# Designing a nanobody against TsaE

The target is the tRNA threonylcarbamoyladenosine biosynthesis protein TsaE from a Parvularculaceae bacterium.

Target sequence: MTDLEIRLRDETETAALGAALAPRLRRGDVVCLSGPLGVGKTTFARGVVATLAGERAPSPTFAMAEAYATPLGPLWHFDLYRLAAAREAIELGIEDALSDICLIEWPERIAAMLPEGALLVRLDADGAGRIARFAGGGDWRARLKGFRESLKEAR

Starting nanobody, numbered sequentially along the chain: QVQLQESGGGSVQPGGSLTLSCAASGYTENVIIMGWFRQAPGKENEGVAAIYAYFNFKTYADSVKGRFTISRDNAKDTVYLRMNSLKPEDTAIYYCASLVYDKRSHRAKYYWGQGTQVTVSS

Predicted starting complex, target first:
Amino acid sequence: MTDLEIRLRDETETAALGAALAPRLRRGDVVCLSGPLGVGKTTFARGVVATLAGERAPSPTFAMAEAYATPLGPLWHFDLYRLAAAREAIELGIEDALSDICLIEWPERIAAMLPEGALLVRLDADGAGRIARFAGGGDWRARLKGFRESLKEAR
Amino acid sequence: QVQLQESGGGSVQPGGSLTLSCAASGYTENVIIMGWFRQAPGKENEGVAAIYAYFNFKTYADSVKGRFTISRDNAKDTVYLRMNSLKPEDTAIYYCASLVYDKRSHRAKYYWGQGTQVTVSS
């Protein structure tokens, strides 16, 4: 079930939505980014990263990952598009990273490893723009209600 | 491509007030966030307050909530930080910052002002 739906006119708004989500994140949050190739998952993720990590450079990466220092602890950005098998993720140490803040593109590649309380963000084409749909377990229903209210007041 | 110019800094006694302003110029169409960071001597930069251009969403550091207010004049691309009930701990160089999306690189990038000094002492 979709708890929040936002229309986005261009890639700048996609990045801006990621940036707006960032201050709502806490240590231990896992954000799963799904949708077709090229729809804006990385653009959204980079908006989050820029807001939380600022100009801090990523640390040396594992394959398919970038890590950033933030005031909330480490932030991981995984792009699992080329992941061959879920067991590769275990060997890469993703389980340890899940206790930090994680942004995971193509989360279906590791569905069995994902925490029940993850935030799910689905991006799809919507004419010339995009549409973002948010849903999640745990306390995300309440957190998304607050997020939705702040967005309605702005626009 | 974006240029930021702060003003309004100065010296005040504890409990006093100041208002900082930050004028943005250049190619401001893709600005996502405008806000304020501060750096006290010997300390790391910390975010103070920010306003999100597309959503008019605002954030504040816990240390300034209830005392500082950020606002924006969209017609002039100017952001204000009204600082009330100032404490010696608020003494710092205050930097205006803007997060701008660059469509060519597909990345967001920060632009910074020169900084303006705020000193709170008796």

Nothing here has been tested at the bench: all structures and binding effects are a model's predictions.

## The CDR2 surface and other loop contacts

Q: In step 1, what does N56W do to the starting binder?

A: It is predicted to weaken binding sharply. N56 rests against target A154, and with tryptophan there the model cannot place the binder reliably. The bulky ring may not fit. The starting sequence remains the working design.

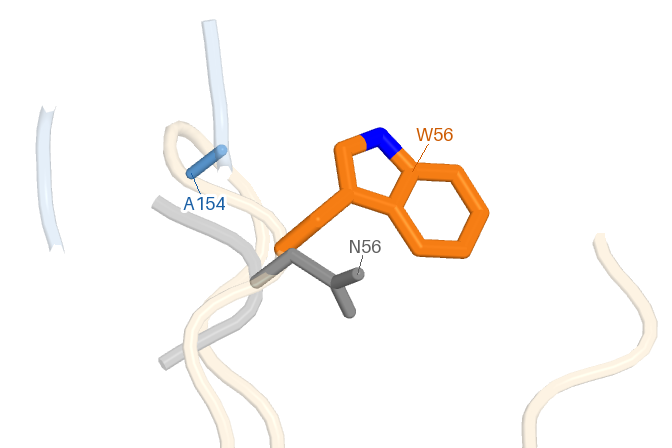
N56W beside target A154, with the old side chain in gray, the new one in orange and the target in blue. Throughout, dashed lines are the polar contacts of just the one model drawn; the description keeps to bonds found in a majority of the models.

Q: How does N30S/F57L fare in step 2?

A: It gives a predicted loss and is dropped. N30 hydrogen-bonds to target T12, which the shorter serine hardly reaches. Leucine at 57 trades target P23 and S150 for A20, and binder Y110 loses its hydrogen bond to the target A50 backbone. Either mutation could be responsible.

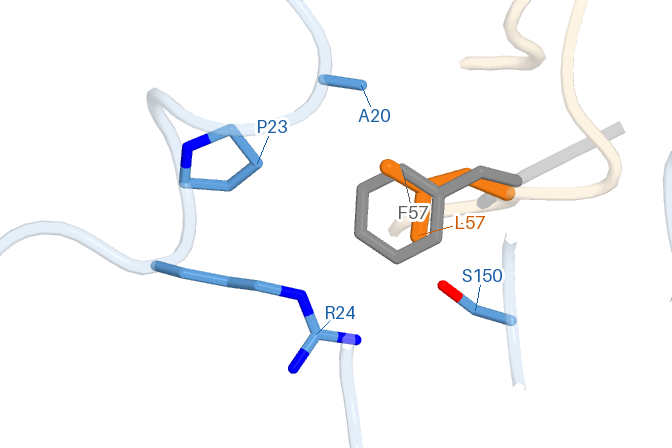
F57L with target A20, P23, R24 and S150.

Q: What comes of Y52H/Y110W in step 3?

A: The pair is predicted to strengthen binding and joins the working design. Histidine at 52 contacts target P23, where tyrosine met A19 and A20, and binder F57 picks up A20. W110 keeps the tyrosine's hydrogen bond to the target A50 backbone and its packing against G54 and E55. Neither mutation can be credited alone.

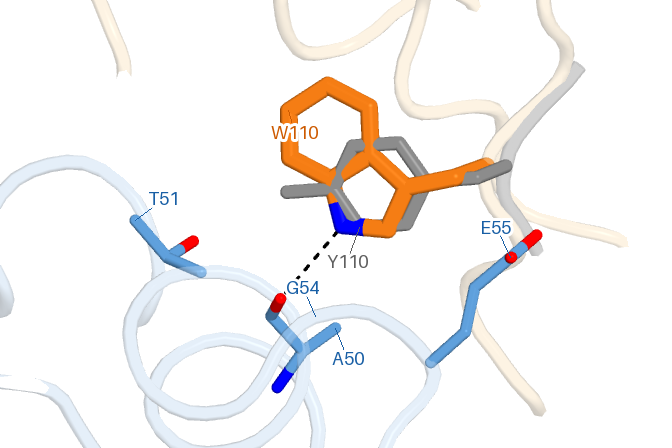
Y110W with target A50, T51, G54 and E55.

## CDR3 around target R46 and A50

Q: Step 4 makes R107N/A108E. What happens?

A: A large predicted loss follows, with no dependable pose, and neither mutation is kept. Binder R107 lies against the like-charged target R46, while A108 only brushes target A50. Removing that repulsion sounds helpful, but glutamate at 108 may put a charge into a largely nonpolar spot.

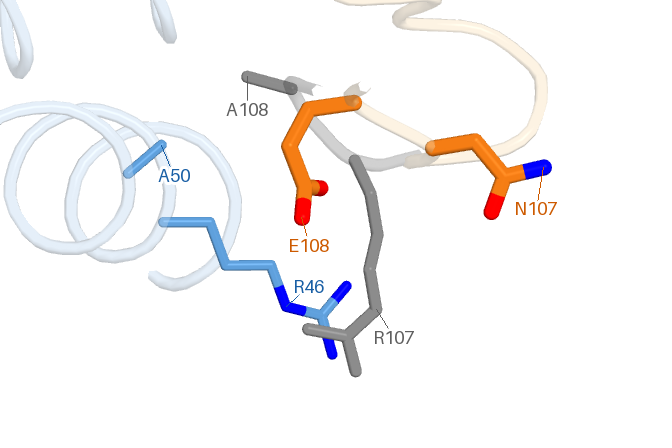
R107N/A108E laid onto the working design's pose, with target R46 and A50.

Q: And F57L/A108F, in step 5?

A: This is a predicted gain, and both mutations are carried forward. Where alanine scarcely met the target, F108 lies against A15, R46, G47 and A50. L57 keeps the phenylalanine's contacts with target A20 and S150, while binder N30 lets go of target T12. The ring filling empty space is the likeliest explanation, though A108F is never tried alone.

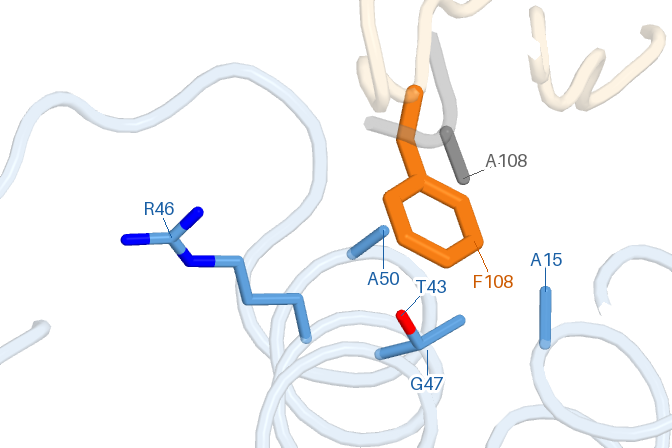
A108F with target A15, T43, R46, G47 and A50.

Q: What is the effect of K103R/W110Y in step 6?

A: Predicted binding is essentially unchanged, so the working design stays. R103 forms a salt bridge with target D10, which the lysine only grazes. Y110 makes the same contacts as tryptophan, suggesting that either ring serves here.

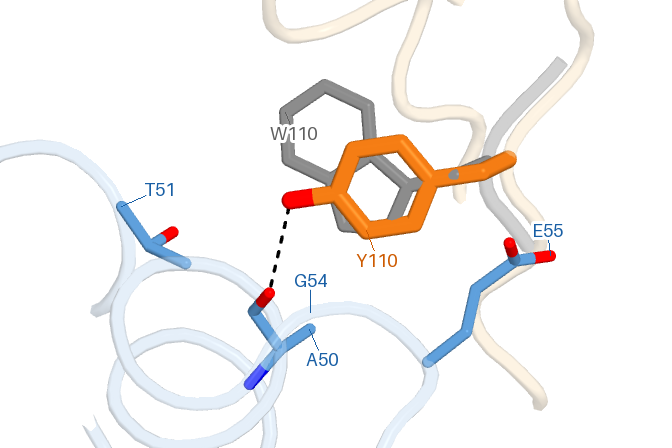
W110Y with target A50, T51, G54 and E55.

Q: Step 7 tries W110H. How does it compare?

A: Histidine is predicted to weaken binding and is not adopted. It still lies against target G54 and E55 but loses the hydrogen bond to the A50 backbone. Tyrosine and tryptophan can both make that bond, so histidine's donor may simply fall short.

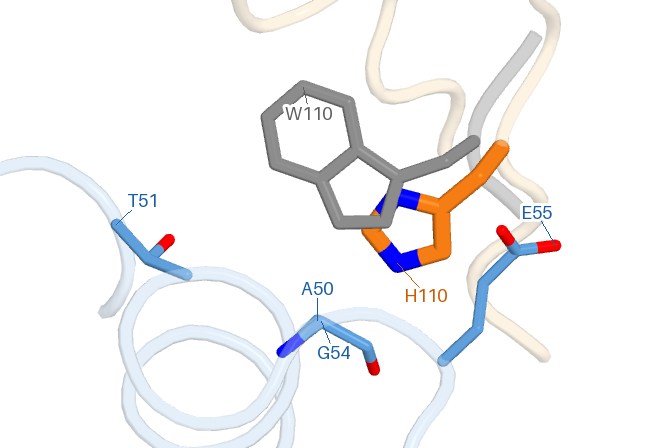
W110H with target A50, T51, G54 and E55.

## Along the target helix from E11 to A20

Q: What does I32A/Y54G do in step 8?

A: It brings a steep predicted loss and is discarded. Binder I32 contacts target A16, and Y54 covers T12, E13 and A16. The variant has no reliable pose, plausibly because shrinking both side chains leaves this helix face uncovered.

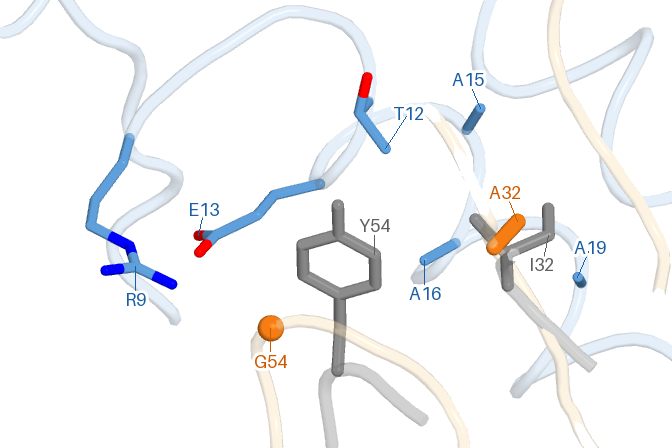
I32A/Y54G with target T12, E13, A15, A16 and A19.

Q: What about I33V in step 9?

A: Predicted binding holds about level, and isoleucine stays. Valine gives up target T51 and only skims A19, while binder I32 gains target A15. The methyl group removed seems to matter little.

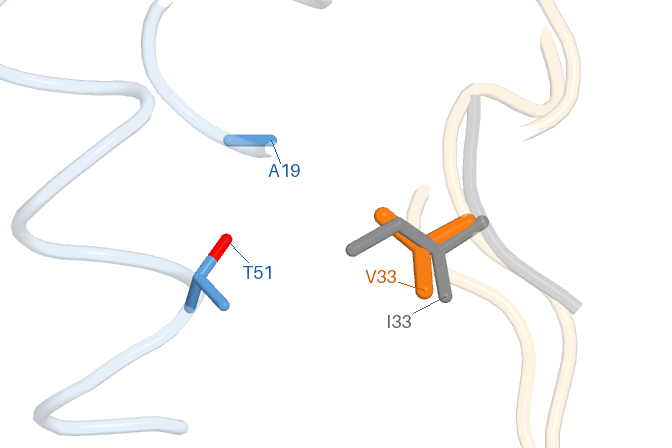
I33V with target A19 and T51.

Q: Step 10 introduces L99F. What follows?

A: Binding is predicted to weaken greatly, so leucine remains. Both side chains meet target A50, but with phenylalanine, binder Y101 loses target A15 and T43, and H52 loses A20. New CDR1 contacts, including a hydrogen bond from N30 to target T12, do not compensate. The larger ring may push Y101 out of place.

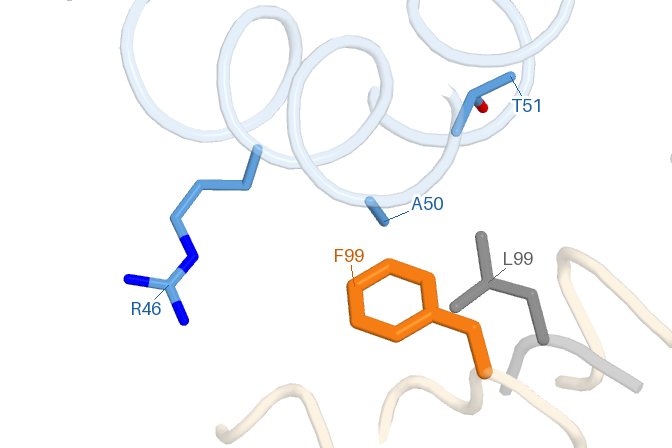
L99F with target R46, A50 and T51.

Q: How does L57T/Y101A turn out in step 11?

A: The predicted loss is large, the pose becomes uncertain, and the pair is set aside. L57 contacts target A20 and S150. Y101 hydrogen-bonds to target E11 and lies against E11, T12, A15 and T43. Alanine can hardly replace all that, although the more polar threonine at 57 may share the blame.

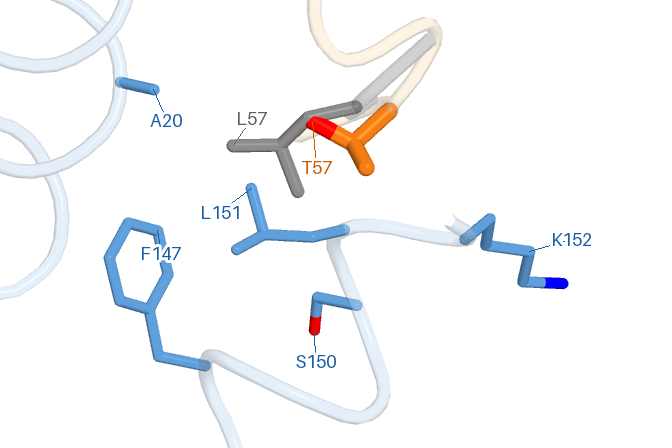
L57T laid onto the working design's pose, with target A20, F147, S150 and L151.

## The aromatic positions of CDR2 and CDR3

Q: In step 12, what results from F55P/K103R?

A: The pair is predicted to weaken binding severely and is rejected. Proline keeps target L17, A20 and L151 but loses A16, and binder Y54 shifts from target T12 toward I6 and R7. R103 again bridges to target D10. Since K103R appears in the neutral step 6, proline reshaping CDR2 is the likelier cause.

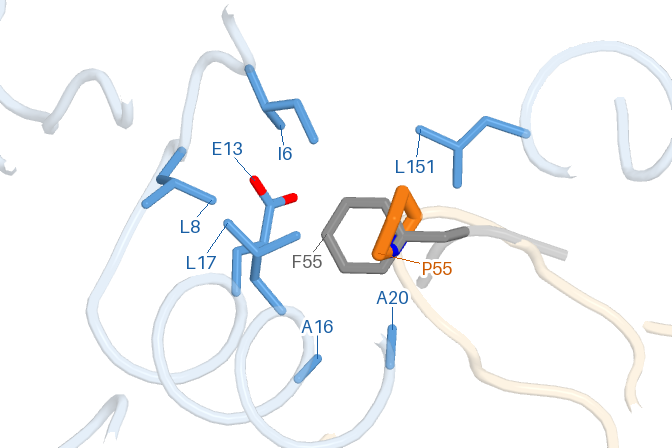
F55P with target I6, A16, L17, A20 and L151.

Q: What does Y54L change in step 13?

A: It produces a predicted loss, so tyrosine is retained. Leucine keeps target A16 and gains L17 but leaves T12 and E13. Binder F55 in turn loses target A16 and L17 and meets I6. Tyrosine's broad ring and polar tip may better suit the polar start of this helix, and leave F55 room to sit.

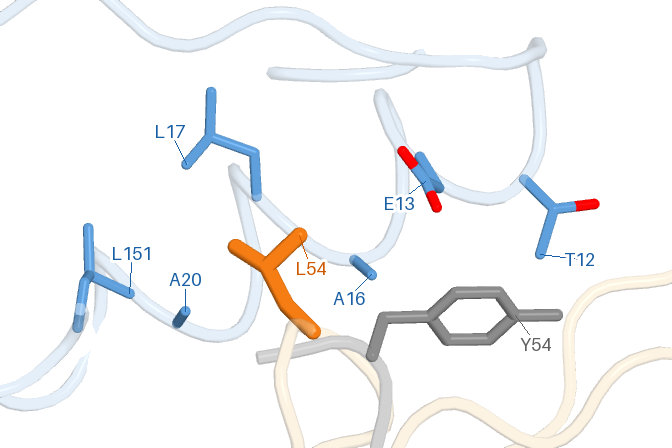
Y54L with target T12, E13, A16 and L17.

Q: Step 14 combines Y101I/W110H. With what result?

A: A large predicted loss, without a trustworthy pose, leaves the working design as it is. Isoleucine cannot make Y101's hydrogen bond to target E11, and histidine at 110 misses the target A50 backbone in step 7. Two CDR3 anchors are probably compromised at once.

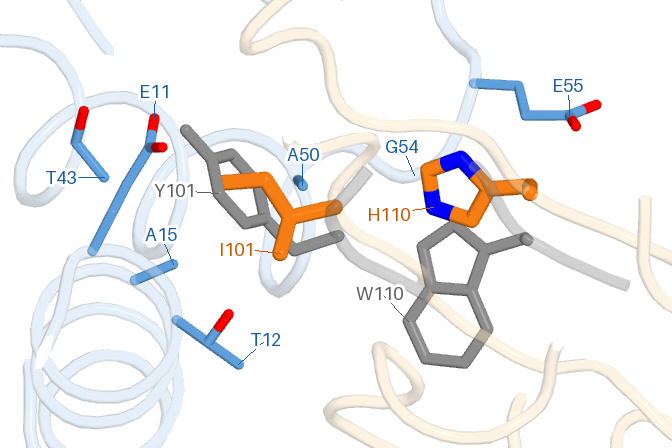
Y101I/W110H with target E11, T12, A15, T43, A50, G54 and E55.

Q: How does the binder respond to F55A/L57G in step 15?

A: Its binding is predicted to weaken substantially, and both mutations are dropped. F55 covers target A16, L17, A20 and L151, and L57 meets A20 and S150. Their replacements make only glancing contact with target S150, L151 and A154. This mostly hydrophobic patch between two helices appears to need sizeable side chains.

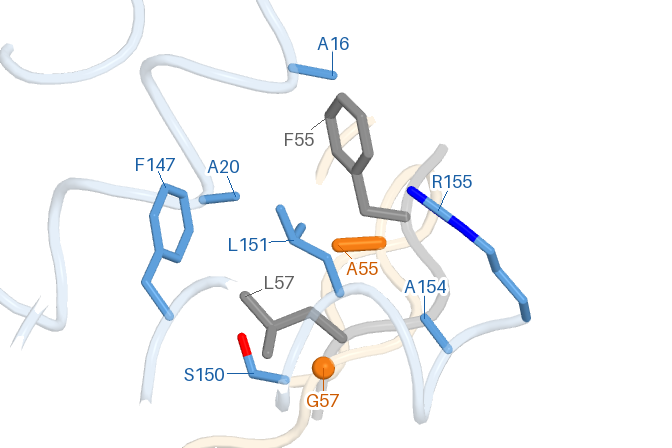
F55A/L57G with target A16, A20, S150, L151 and A154.

Q: What does L99V/Y101F give in step 16?

A: It gives a heavy predicted loss and is not kept. F101 preserves the tyrosine's packing but has no hydroxyl to bond with target E11. V99 loses steady contact with target A50, and binder W110 loses its hydrogen bond there. Either small deletion, or both, could account for the result.

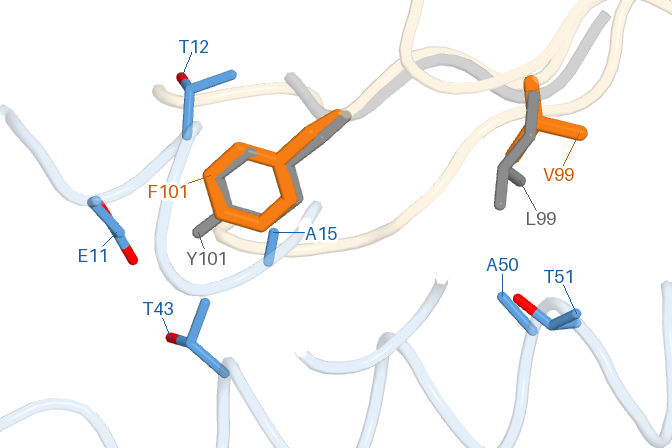
L99V/Y101F with target E11, T12, A15, T43, A50 and T51.

## Within the CDR3 and CDR2 loops

Q: Step 17 pairs L99Y/K103R. What happens?

A: Binding is predicted to weaken drastically, no pose is reliable, and the working design stands. L99 sits against target A50, while K103 only brushes D10, E11 and T12. Steps 6 and 10 point to the tyrosine as the likelier problem, since position 99 seems short of room for a ring.

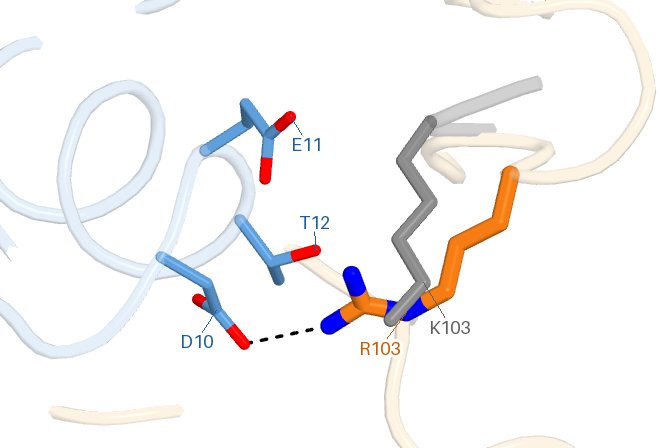
K103R with target D10, E11 and T12.

Q: What does A53P do in step 18?

A: It is predicted to strengthen binding and is kept. Neither alanine nor proline at 53 touches the target consistently. Binder N30 gains target T12 and I33 gains A19, while H52 loses P23 and W112 loses its hydrogen bond to E55. These shifts do not clearly explain the gain; proline may stiffen CDR2 in a favorable shape.

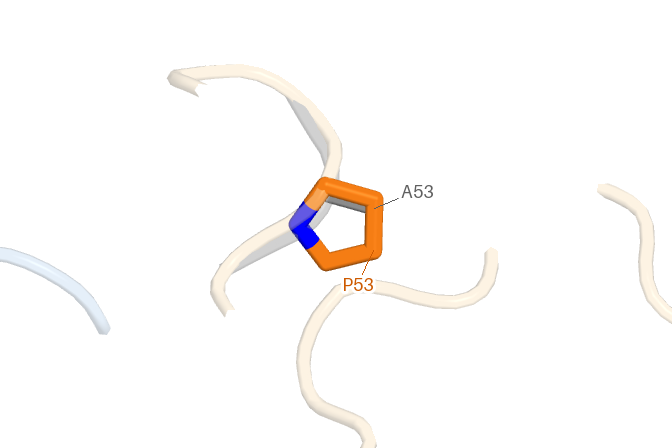
A53P, with no target residue close enough to be drawn.

## What this target wants from a binder

The best design carries Y52H/A53P/F57L/A108F/Y110W. It shows a large predicted gain over the start, with a confidently modelled interface.

Final sequence: QVQLQESGGGSVQPGGSLTLSCAASGYTENVIIMGWFRQAPGKENEGVAAIHPYFNLKTYADSVKGRFTISRDNAKDTVYLRMNSLKPEDTAIYYCASLVYDKRSHRFKWYWGQGTQVTVSS

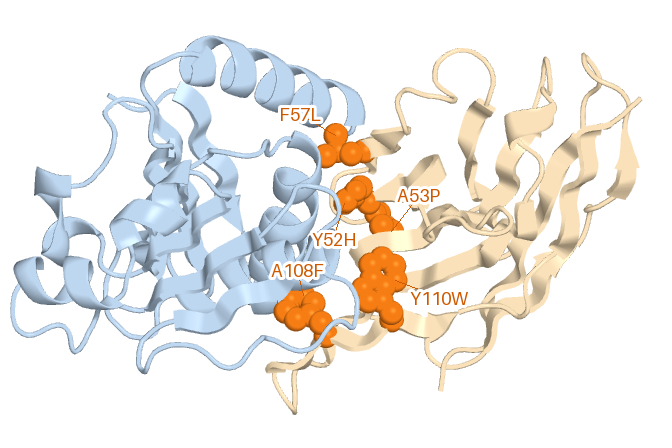
The final complex, with the target in pale blue, the binder in pale orange and the changed side chains as orange spheres.

In CDR2, the predictions favor tyrosine at 54 over target T12, E13 and A16, with proline at 53 beside it. They also favor phenylalanine at 55 and a sizeable nonpolar residue at 57, covering the patch between target A20 and L151.

In CDR3, they favor leucine at 99 against target A50, tyrosine at 101 bonding to E11, and phenylalanine at 108 against A15, R46, G47 and A50. Position 110 suits tryptophan or tyrosine, both of which reach the target A50 backbone. Positions 33 and 103 appear to tolerate conservative swaps.

The predictions argue against tryptophan at 56, rings at 99, leucine at 54 and histidine at 110. With less certainty, because the evidence comes from paired mutations, they also discourage proline at 55, glutamate at 108, and trimming the side chains at 32, 55, 57, 99 or 101.